# Substitutions in a minibinder against a bacterial MmcQ/YjbR family protein

The target is a bacterial DNA-binding protein of the MmcQ/YjbR family.

Target sequence: MLGFLCSLEKVGSSKSLIHPTMPKKVDQLARVRKICFSLPEVTEVGAWGAPTFRIRSKMFAMYREDHHGDGRLGLWLKSTFDQQEALLEFDPIRFFKPAYVGPRGWIGLHLDKNSDEEVSFHVKEAYKLIAPRKLLEKFNI

Starting binder sequence: MKILKMVALGSYIDEKRGGAQILELLVVVESDEGKSIYFLRLTIPKDKRVKFKSLKEMNEFLEKNRDEIEEKLNKL

Predicted complex (target, then binder):
Amino acid sequence: MLGFLCSLEKVGSSKSLIHPTMPKKVDQLARVRKICFSLPEVTEVGAWGAPTFRIRSKMFAMYREDHHGDGRLGLWLKSTFDQQEALLEFDPIRFFKPAYVGPRGWIGLHLDKNSDEEVSFHVKEAYKLIAPRKLLEKFNI
Amino acid sequence: MKILKMVALGSYIDEKRGGAQILELLVVVESDEGKSIYFLRLTIPKDKRVKFKSLKEMNEFLEKNRDEIEEKLNKL
């Protein structure tokens, strides 16, 4: 029972895309690097022919092209099965199940269909799944 | 709005809010205008804190309180 004294606040929201506006051409890797490196102790390591982003050797993000013939770039993020299911139900235009790690609960994010604020939010959620609790507390994450 | 899905993200104690417990969750909702996703914080007073052994227990708690969460969400 939550009752009167429990309060609910919105941290963020978005609506599913009906007719997404294609963003202008940007350097997506530079964008992803700026977002990932804004978090404490993040390192970049090349693996499987792609940049990967890690905290204390644990991967939370991989920058990859989604090879469906259009050259669009995706960011694969550590997640959970429940989050993956929810995001795909919410918006399968912006989110996808990535190859290889998707069966392990990762989520793919189409970089050209998500704002900087949306990308930054999901990167932070991925980071929070693997970063030590004390580190998150130290930086108020 | 009707909640289609709720997912617990985690919880922590906020000493800056007098030891209140913060529950983080996402909800997918449907309305006349389509689907939306909300990222929410539910603040529980110190004297009403709930100890969760897992995200599964937290999800069960959220489901038990679905109607109240939905009501609060519709008032935002």
């Amino acid at each position: 029972m939550l009752g009167f004294l429990c309060s609910l606040e919105k941290v963020g929201s978005s609506k599913s895309l009906i007719h997404p506006t294609m963003p202008k051409k940007v350097d997506q890797l530079a964008r992803v690097r700026k977002i990932c490196f804004s978090l404490p102790e993040v390192t970049e390591v090349g693996a499987w022919g792609a940049p990967t982003f890690r905290i204390r050797s644990k991967m939370f993000a991989m920058y990859r092209e989604d090879h469906h013939g259009d050259g669009r770039l995706g960011l694969w993020l550590k997640s959970t099965f429940d989050q993956q299911e929810a995001l795909l139900e919410f918006d399968p235009i912006r989110f996808f199940k990535p190859a290889y790690v998707g069966p392990r609960g990762w989520i793919g994010l189409h970089l050209d269909k998500n704002s900087d604020e949306e990308v930054s939010f999901h990167v932070k959620e991925a980071y929070k799944l693997i970063a030590p609790r004390k580190l998150l507390e130290k930086f108020n994450i | 709005m009707k909640i289609l899905k709720m997912v617990a993200l985690g919880s922590y104690i906020d000493e800056k809010r007098g030891g209140a417990q913060i529950l983080e969750l996402l909800v997918v909702v449907e309305s006349d205008e389509g689907k939306s996703i909300y990222f929410l914080r539910l603040t529980i007073p110190k004297d009403k804190r709930v100890k969760f052994k897992s995200l599964k227990e937290m999800n069960e708690f959220l489901e038990k309180n679905r109607d109240e969460i939905e009501e609060k969400l519709n008032k935002l």

All structures and outcomes described here are computed, and none comes from an experiment.

## V7E

The predicted effect of V7E is strongly negative. In the starting binder, V7 on the first strand lies against D82 and Q83 of a target helix. With glutamate there, no reliable complex is predicted, possibly because the new negative charge would sit beside that of D82. The starting design remains the incumbent.

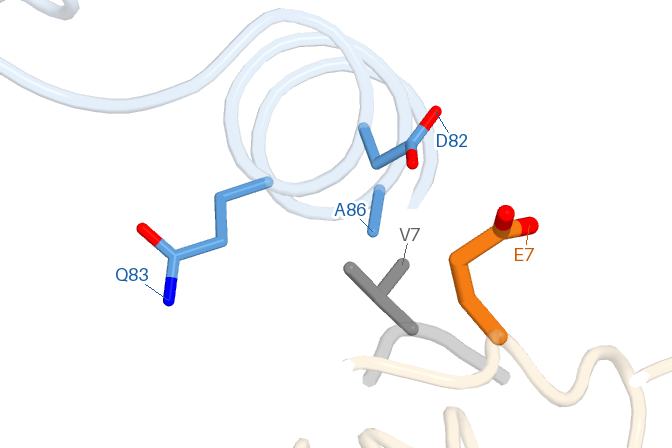
V7E near target D82, Q83 and A86, with the old side chain in gray, the new one in orange and target residues in blue. The close-ups each come from a single predicted structure, whose polar contacts are dashed; the text counts only contacts that most of the models share.

## Y38M

Y38M has a strongly negative predicted effect and is discarded. Y38, on the binder's third strand, rests on target K10 and S13, whereas methionine reaches only K10. Nearby, binder K35 loses hydrogen bonds to target S16 and E89. A broad ring may support this stretch better than a flexible chain does.

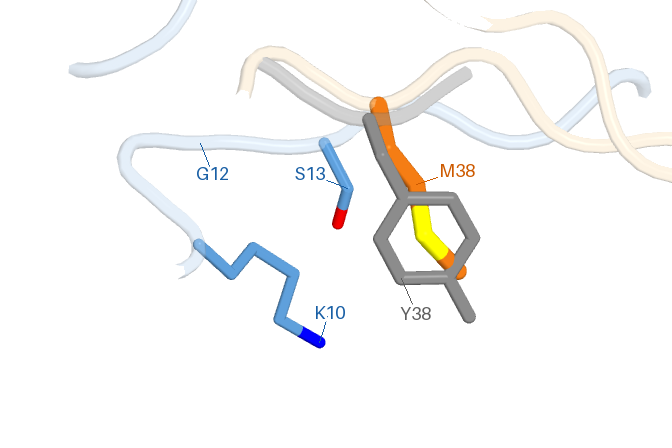
Y38M with target K10, G12 and S13.

## K5Q

For K5Q, the predicted effect is negative, so the incumbent stands. K5, on the binder's first strand, touches target E85 and A86 and forms a salt bridge with E85. Neutral glutamine retains only the A86 contact. Losing the charge pair may contribute, though this variant cannot separate charge from side-chain shape.

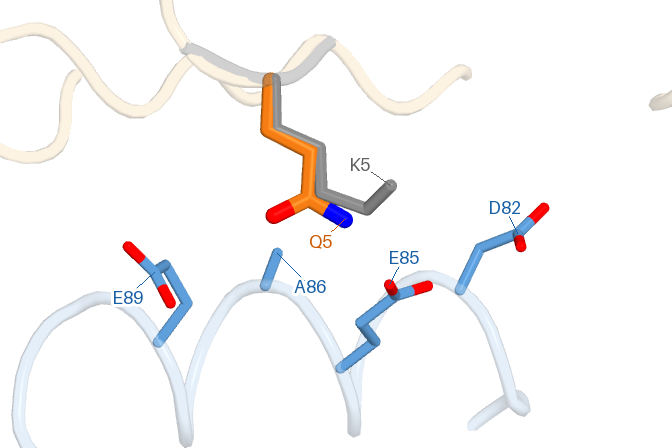
K5Q with target D82, E85, A86 and E89.

## F39A

The predicted effect of F39A is positive, and this variant becomes the incumbent. F39, on the binder's third strand, pairs through its backbone with target V11 and G12 and lies against G12, F121 and H122. Alanine preserves the backbone bonds and the F121 contact, while binder L26 gains a contact with target Q83. The ring is evidently dispensable, and removing it may ease crowding.

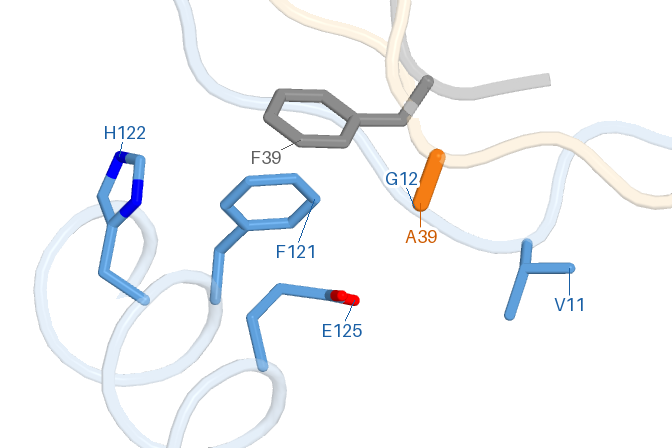
F39A with target V11, G12, F121, H122 and E125.

## L73E

L73E is negative in its predicted effect and is not retained. L73, in the binder's helix, only grazes target L8, and glutamate makes similarly faint contact with L8 and K10. Meanwhile, binder L42 and F61 lose their contacts with target L2. A charge may be a poor fit among these nonpolar groups.

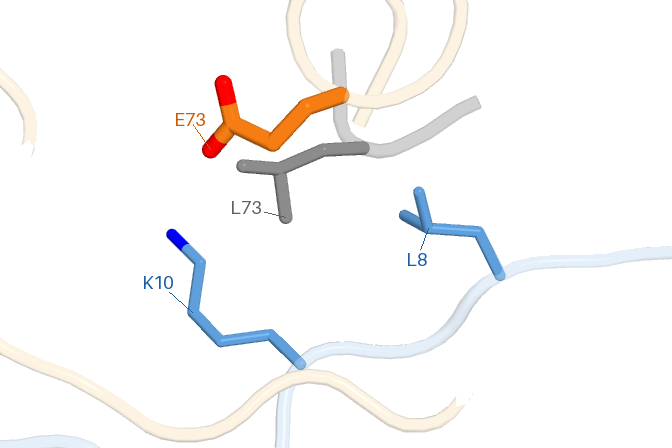
L73E with target L8 and K10.

## F61K

With F61K, the predicted effect is neutral, leaving the incumbent in place. F61 in the binder's helix lies against target L2, which lysine scarcely reaches. Neighboring binder L62 picks up a contact with L2, perhaps compensating for the missing ring.

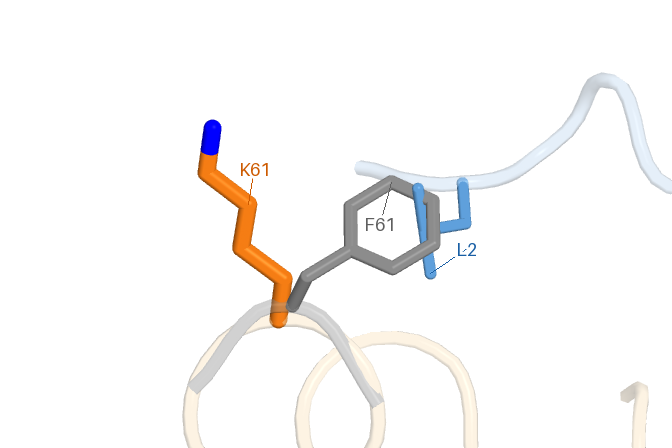
F61K with target L2.

## F61L

The predicted effect of F61L is neutral, and phenylalanine stays. Leucine gives up the contact with target L2 and finds no consistent partner, while binder K48 and L76 gain contacts with target F4 and L8. Both substitutions at position 61 suggest that the target's N-terminal segment can settle in several comparable ways.

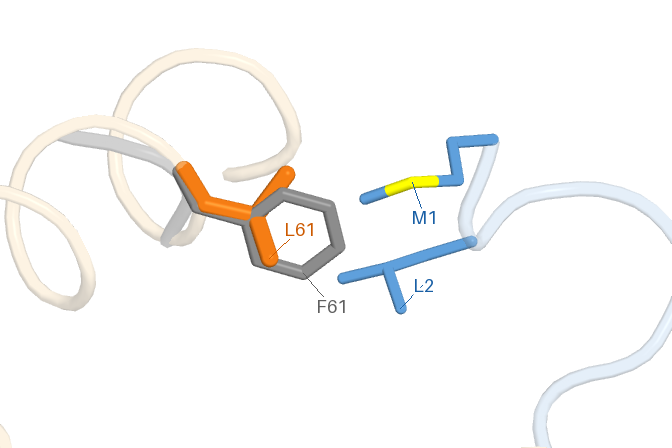
F61L with target M1 and L2.

## R41F

R41F produces a strongly negative predicted effect and is dropped. R41, on the binder's third strand, pairs with the backbone of target E9, touches E9 and V11, and hydrogen-bonds to the backbone of I141. Phenylalanine keeps the E9 and V11 contacts but loses the I141 bond. It also removes a positive charge near target K128, yet any relief appears to be outweighed by losing a long, polar side chain beside acidic E9.

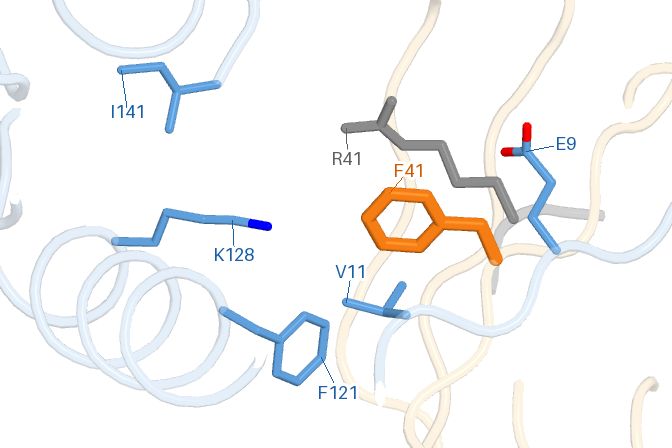
R41F with target E9, V11, F121, K128 and I141.

## I37Y

For I37Y, the predicted effect is positive, making this variant the incumbent, with A39 retained. On the binder's third strand, I37 pairs with the backbone of target S14 and touches L87 and F121. Tyrosine pairs with V11 and G12 instead, so the strands align differently. It contacts both residues along with target L87, F90, F95, F121 and H122, and hydrogen-bonds to H122. A ring with a polar tip seems well suited to this largely nonpolar pocket edged by histidine.

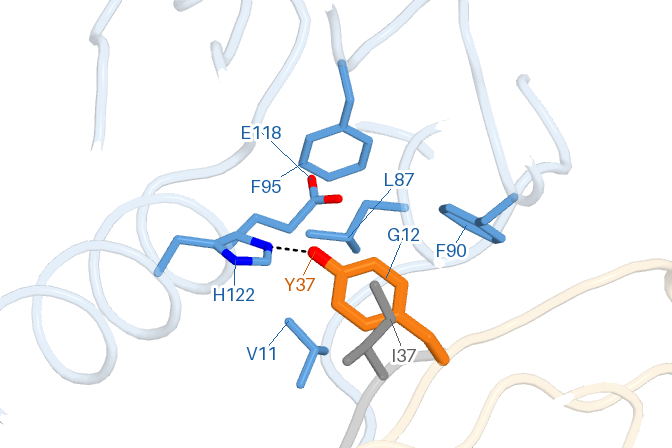
I37Y with target V11, G12, L87, F90, F95, E118 and H122.

## L73I

The predicted effect of L73I is strongly negative, so leucine is kept. In the current incumbent, binder L73 sits against target L8, which isoleucine only brushes. Binder Y37 also loses its packing against target H122, and binder N59 its hydrogen bond to target D82. Isoleucine branches close to the backbone and suits helices less well, which may matter, but the local change does not readily explain so large a penalty.

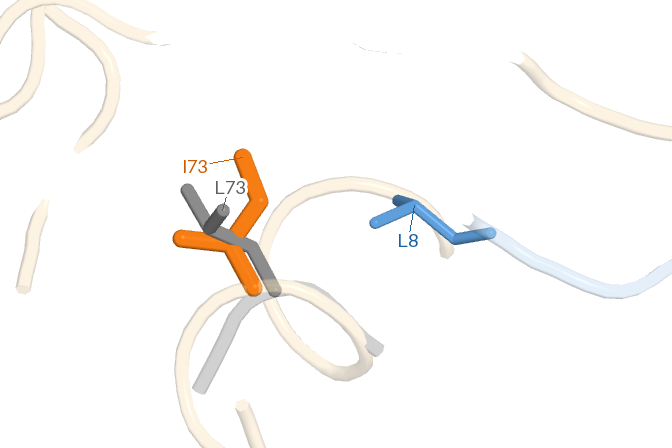
L73I with target L8, the old binder superimposed on the new pose.

## E24A

E24A has a strongly negative predicted effect and is rejected. E24, on the binder's second strand, forms a salt bridge with target K128. Alanine cannot supply that interaction, and the variant yields no dependable binding arrangement. The charge pair probably helps position the binder's sheet.

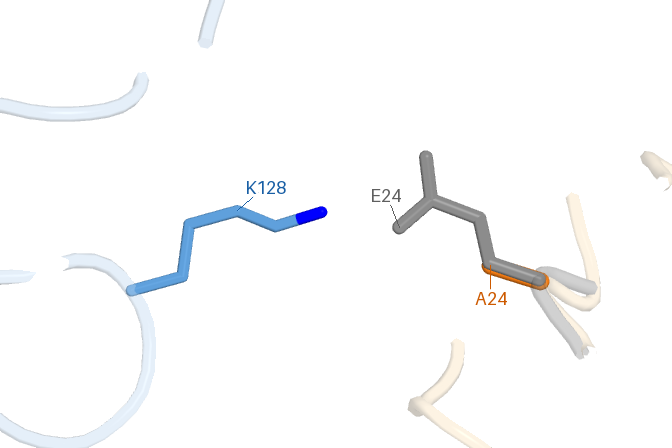
E24A with target K128, the variant superimposed on the earlier design's pose.

## V28F

With V28F, the predicted effect is positive, and the new incumbent carries F28 alongside Y37 and A39. V28, on the binder's second strand, contacts only target F90, whereas phenylalanine spans A86, L87 and F90. The larger side chain plausibly covers more of this hydrophobic helix face. Binder Y37 also gains contact with target E118 and loses F95, while the salt bridge between binder E33 and target K15 disappears.

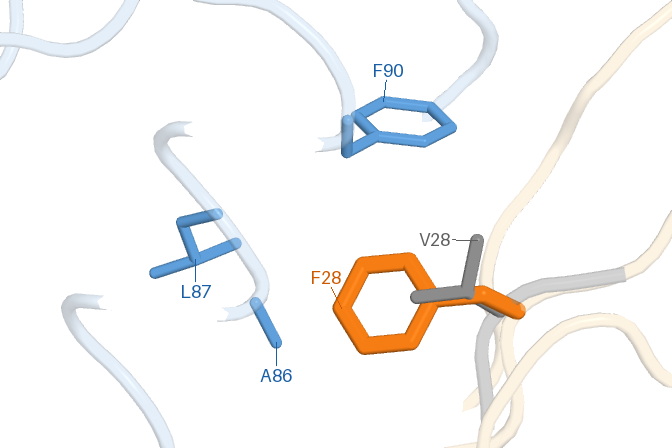
V28F with target A86, L87 and F90.

## L23Q

L23Q is neutral in its predicted effect and is not carried forward. L23, on the binder's second strand, makes only glancing contact with target L2, and glutamine has no persistent target partner. There seems to be little at stake at this peripheral position.

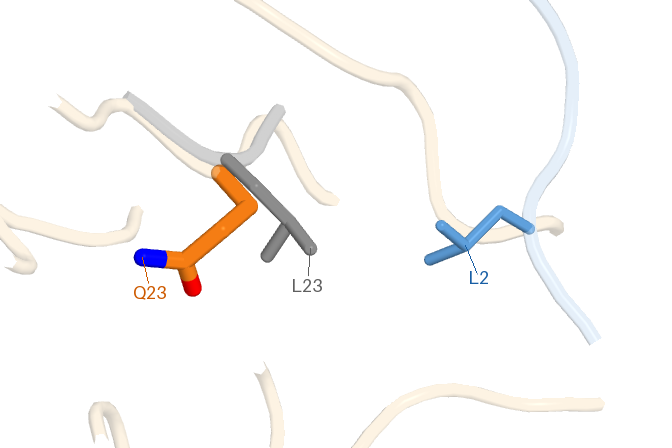
L23Q with target L2.

## K48Y

The predicted effect of K48Y is negative, and the incumbent is unchanged. K48, in a binder loop, just brushes target M1, while tyrosine settles against target L5. Other packing contacts appear too, although binder K35 loses a hydrogen bond to target S13. These changes give no clear explanation, but they show that added packing need not improve a design.

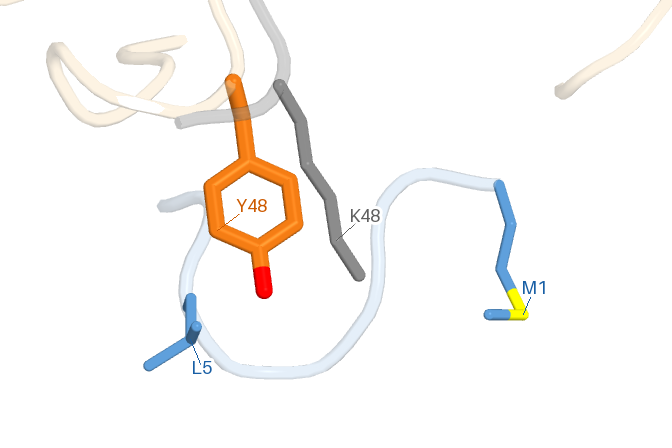
K48Y with target M1 and L5.

## N65L

For N65L, the predicted effect is neutral, so asparagine remains. N65 in the binder's helix is at the edge of contact with target L2, whereas leucine lies against target F4. Binder L40 trades target L5 for C6, and binder R41 loses its backbone pairing with C6. Gains and losses around the target's N-terminus appear to balance.

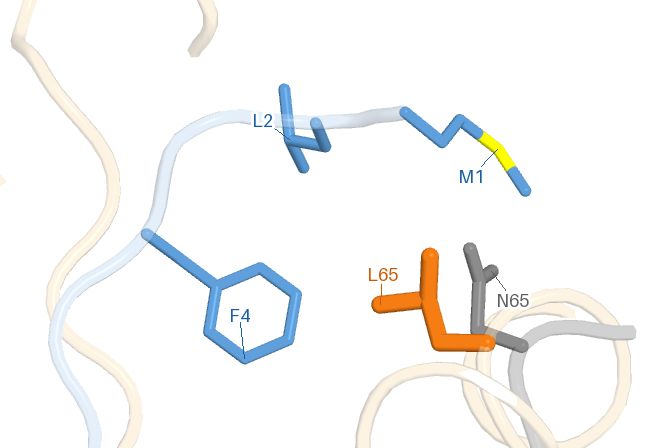
N65L with target M1, L2 and F4.

## Y37T

Y37T gives a strongly negative predicted effect, and tyrosine is retained. In the incumbent, binder Y37 pairs with target V11 and G12, lies against L87, F90, E118 and H122, and hydrogen-bonds to the last two. Threonine touches F121 and returns to the backbone pairing with S14 seen with isoleucine. The binder shifts, and its K5 loses salt bridges to target E85 and E89. Both short, branched residues seem unable to fill the pocket and hold the alignment that tyrosine does.

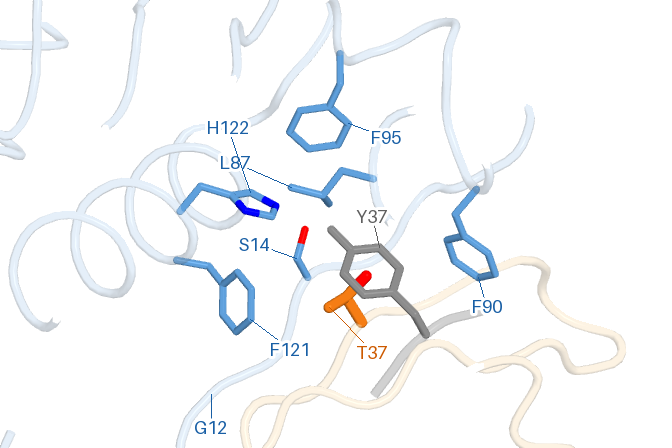
Y37T with target G12, S14, L87, F90, F95, F121 and H122.

## K5H

The predicted effect of K5H is neutral, and the incumbent keeps its lysine. Binder K5 here forms salt bridges with target E85 and E89 and touches A86. Histidine keeps only A86, as glutamine did, yet without the penalty. The salt bridges are therefore not essential in this design. Histidine may fit better than glutamine, or the substitutions adopted since then may make the position more tolerant.

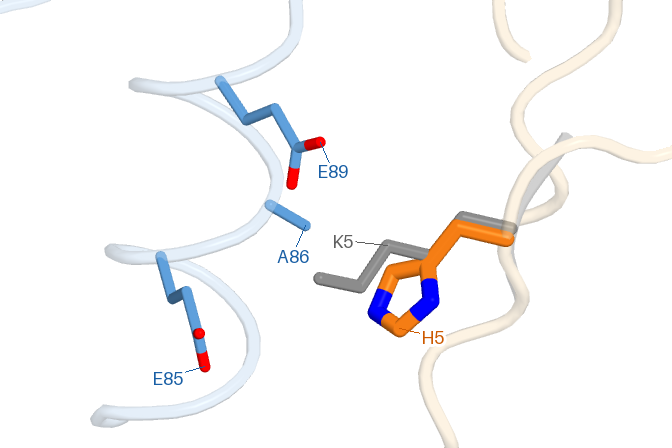
K5H with target E85, A86 and E89.

## E68D

With E68D, the predicted effect is neutral, and the substitution is not adopted. E68 in the binder's helix rests against target L2 and hydrogen-bonds to its backbone. The shorter aspartate maintains the contact without the hydrogen bond, which suggests that this bond contributes little.

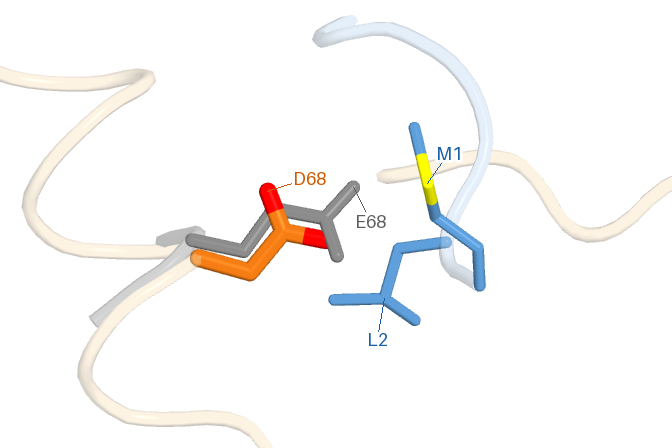
E68D with target M1 and L2.

## The resulting design

The best design combines F39A, I37Y and V28F. Its predicted improvement over the start is large, and its interface is modelled with confidence.

Final binder sequence: MKILKMVALGSYIDEKRGGAQILELLVFVESDEGKSYYALRLTIPKDKRVKFKSLKEMNEFLEKNRDEIEEKLNKL

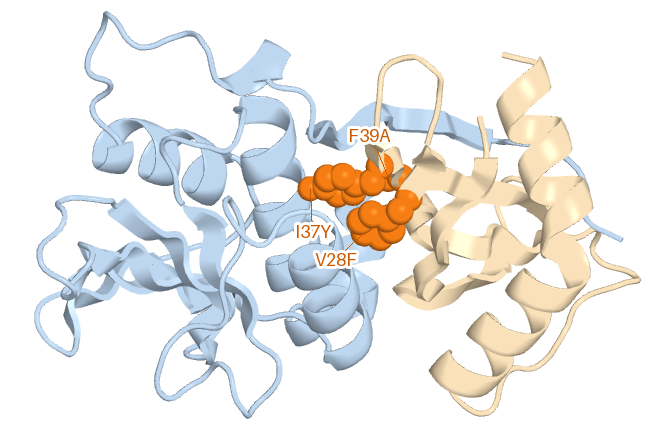
The whole final complex, with the target in pale blue, the binder in pale orange and side chains that differ from the start as orange spheres.

## What the target wants from a binder

The predictions favor a binder strand that pairs with the backbone of the target's N-terminal region, from G3 to S14, and places bulk selectively. Binder position 37 is best served by tyrosine, which meets target L87 and F90 and offers a hydroxyl to E118 and H122. A large hydrophobic residue at binder 28 covers target A86, L87 and F90. At binder 39, beside target F121, alanine is preferred to phenylalanine, while binder 38 favors tyrosine over methionine against target K10.

Around this center, the predictions favor an acidic residue at binder 24 opposite target K128, arginine over phenylalanine at 41, and valine at 7 against target D82 and Q83. Binder 73, near target L8, does better with leucine than with glutamate or isoleucine. Binder 5 accepts lysine or histidine in the final design, whereas glutamine fares worse in the starting one.

The changes to avoid, on this computed evidence, include an acid beside target D82, a short side chain at binder 37 and loss of the partner for target K128. Remodelling contacts with the target's first few residues offers little: the substitutions tried at binder 23, 61, 65 and 68 are neutral, and tyrosine at 48 is unfavorable.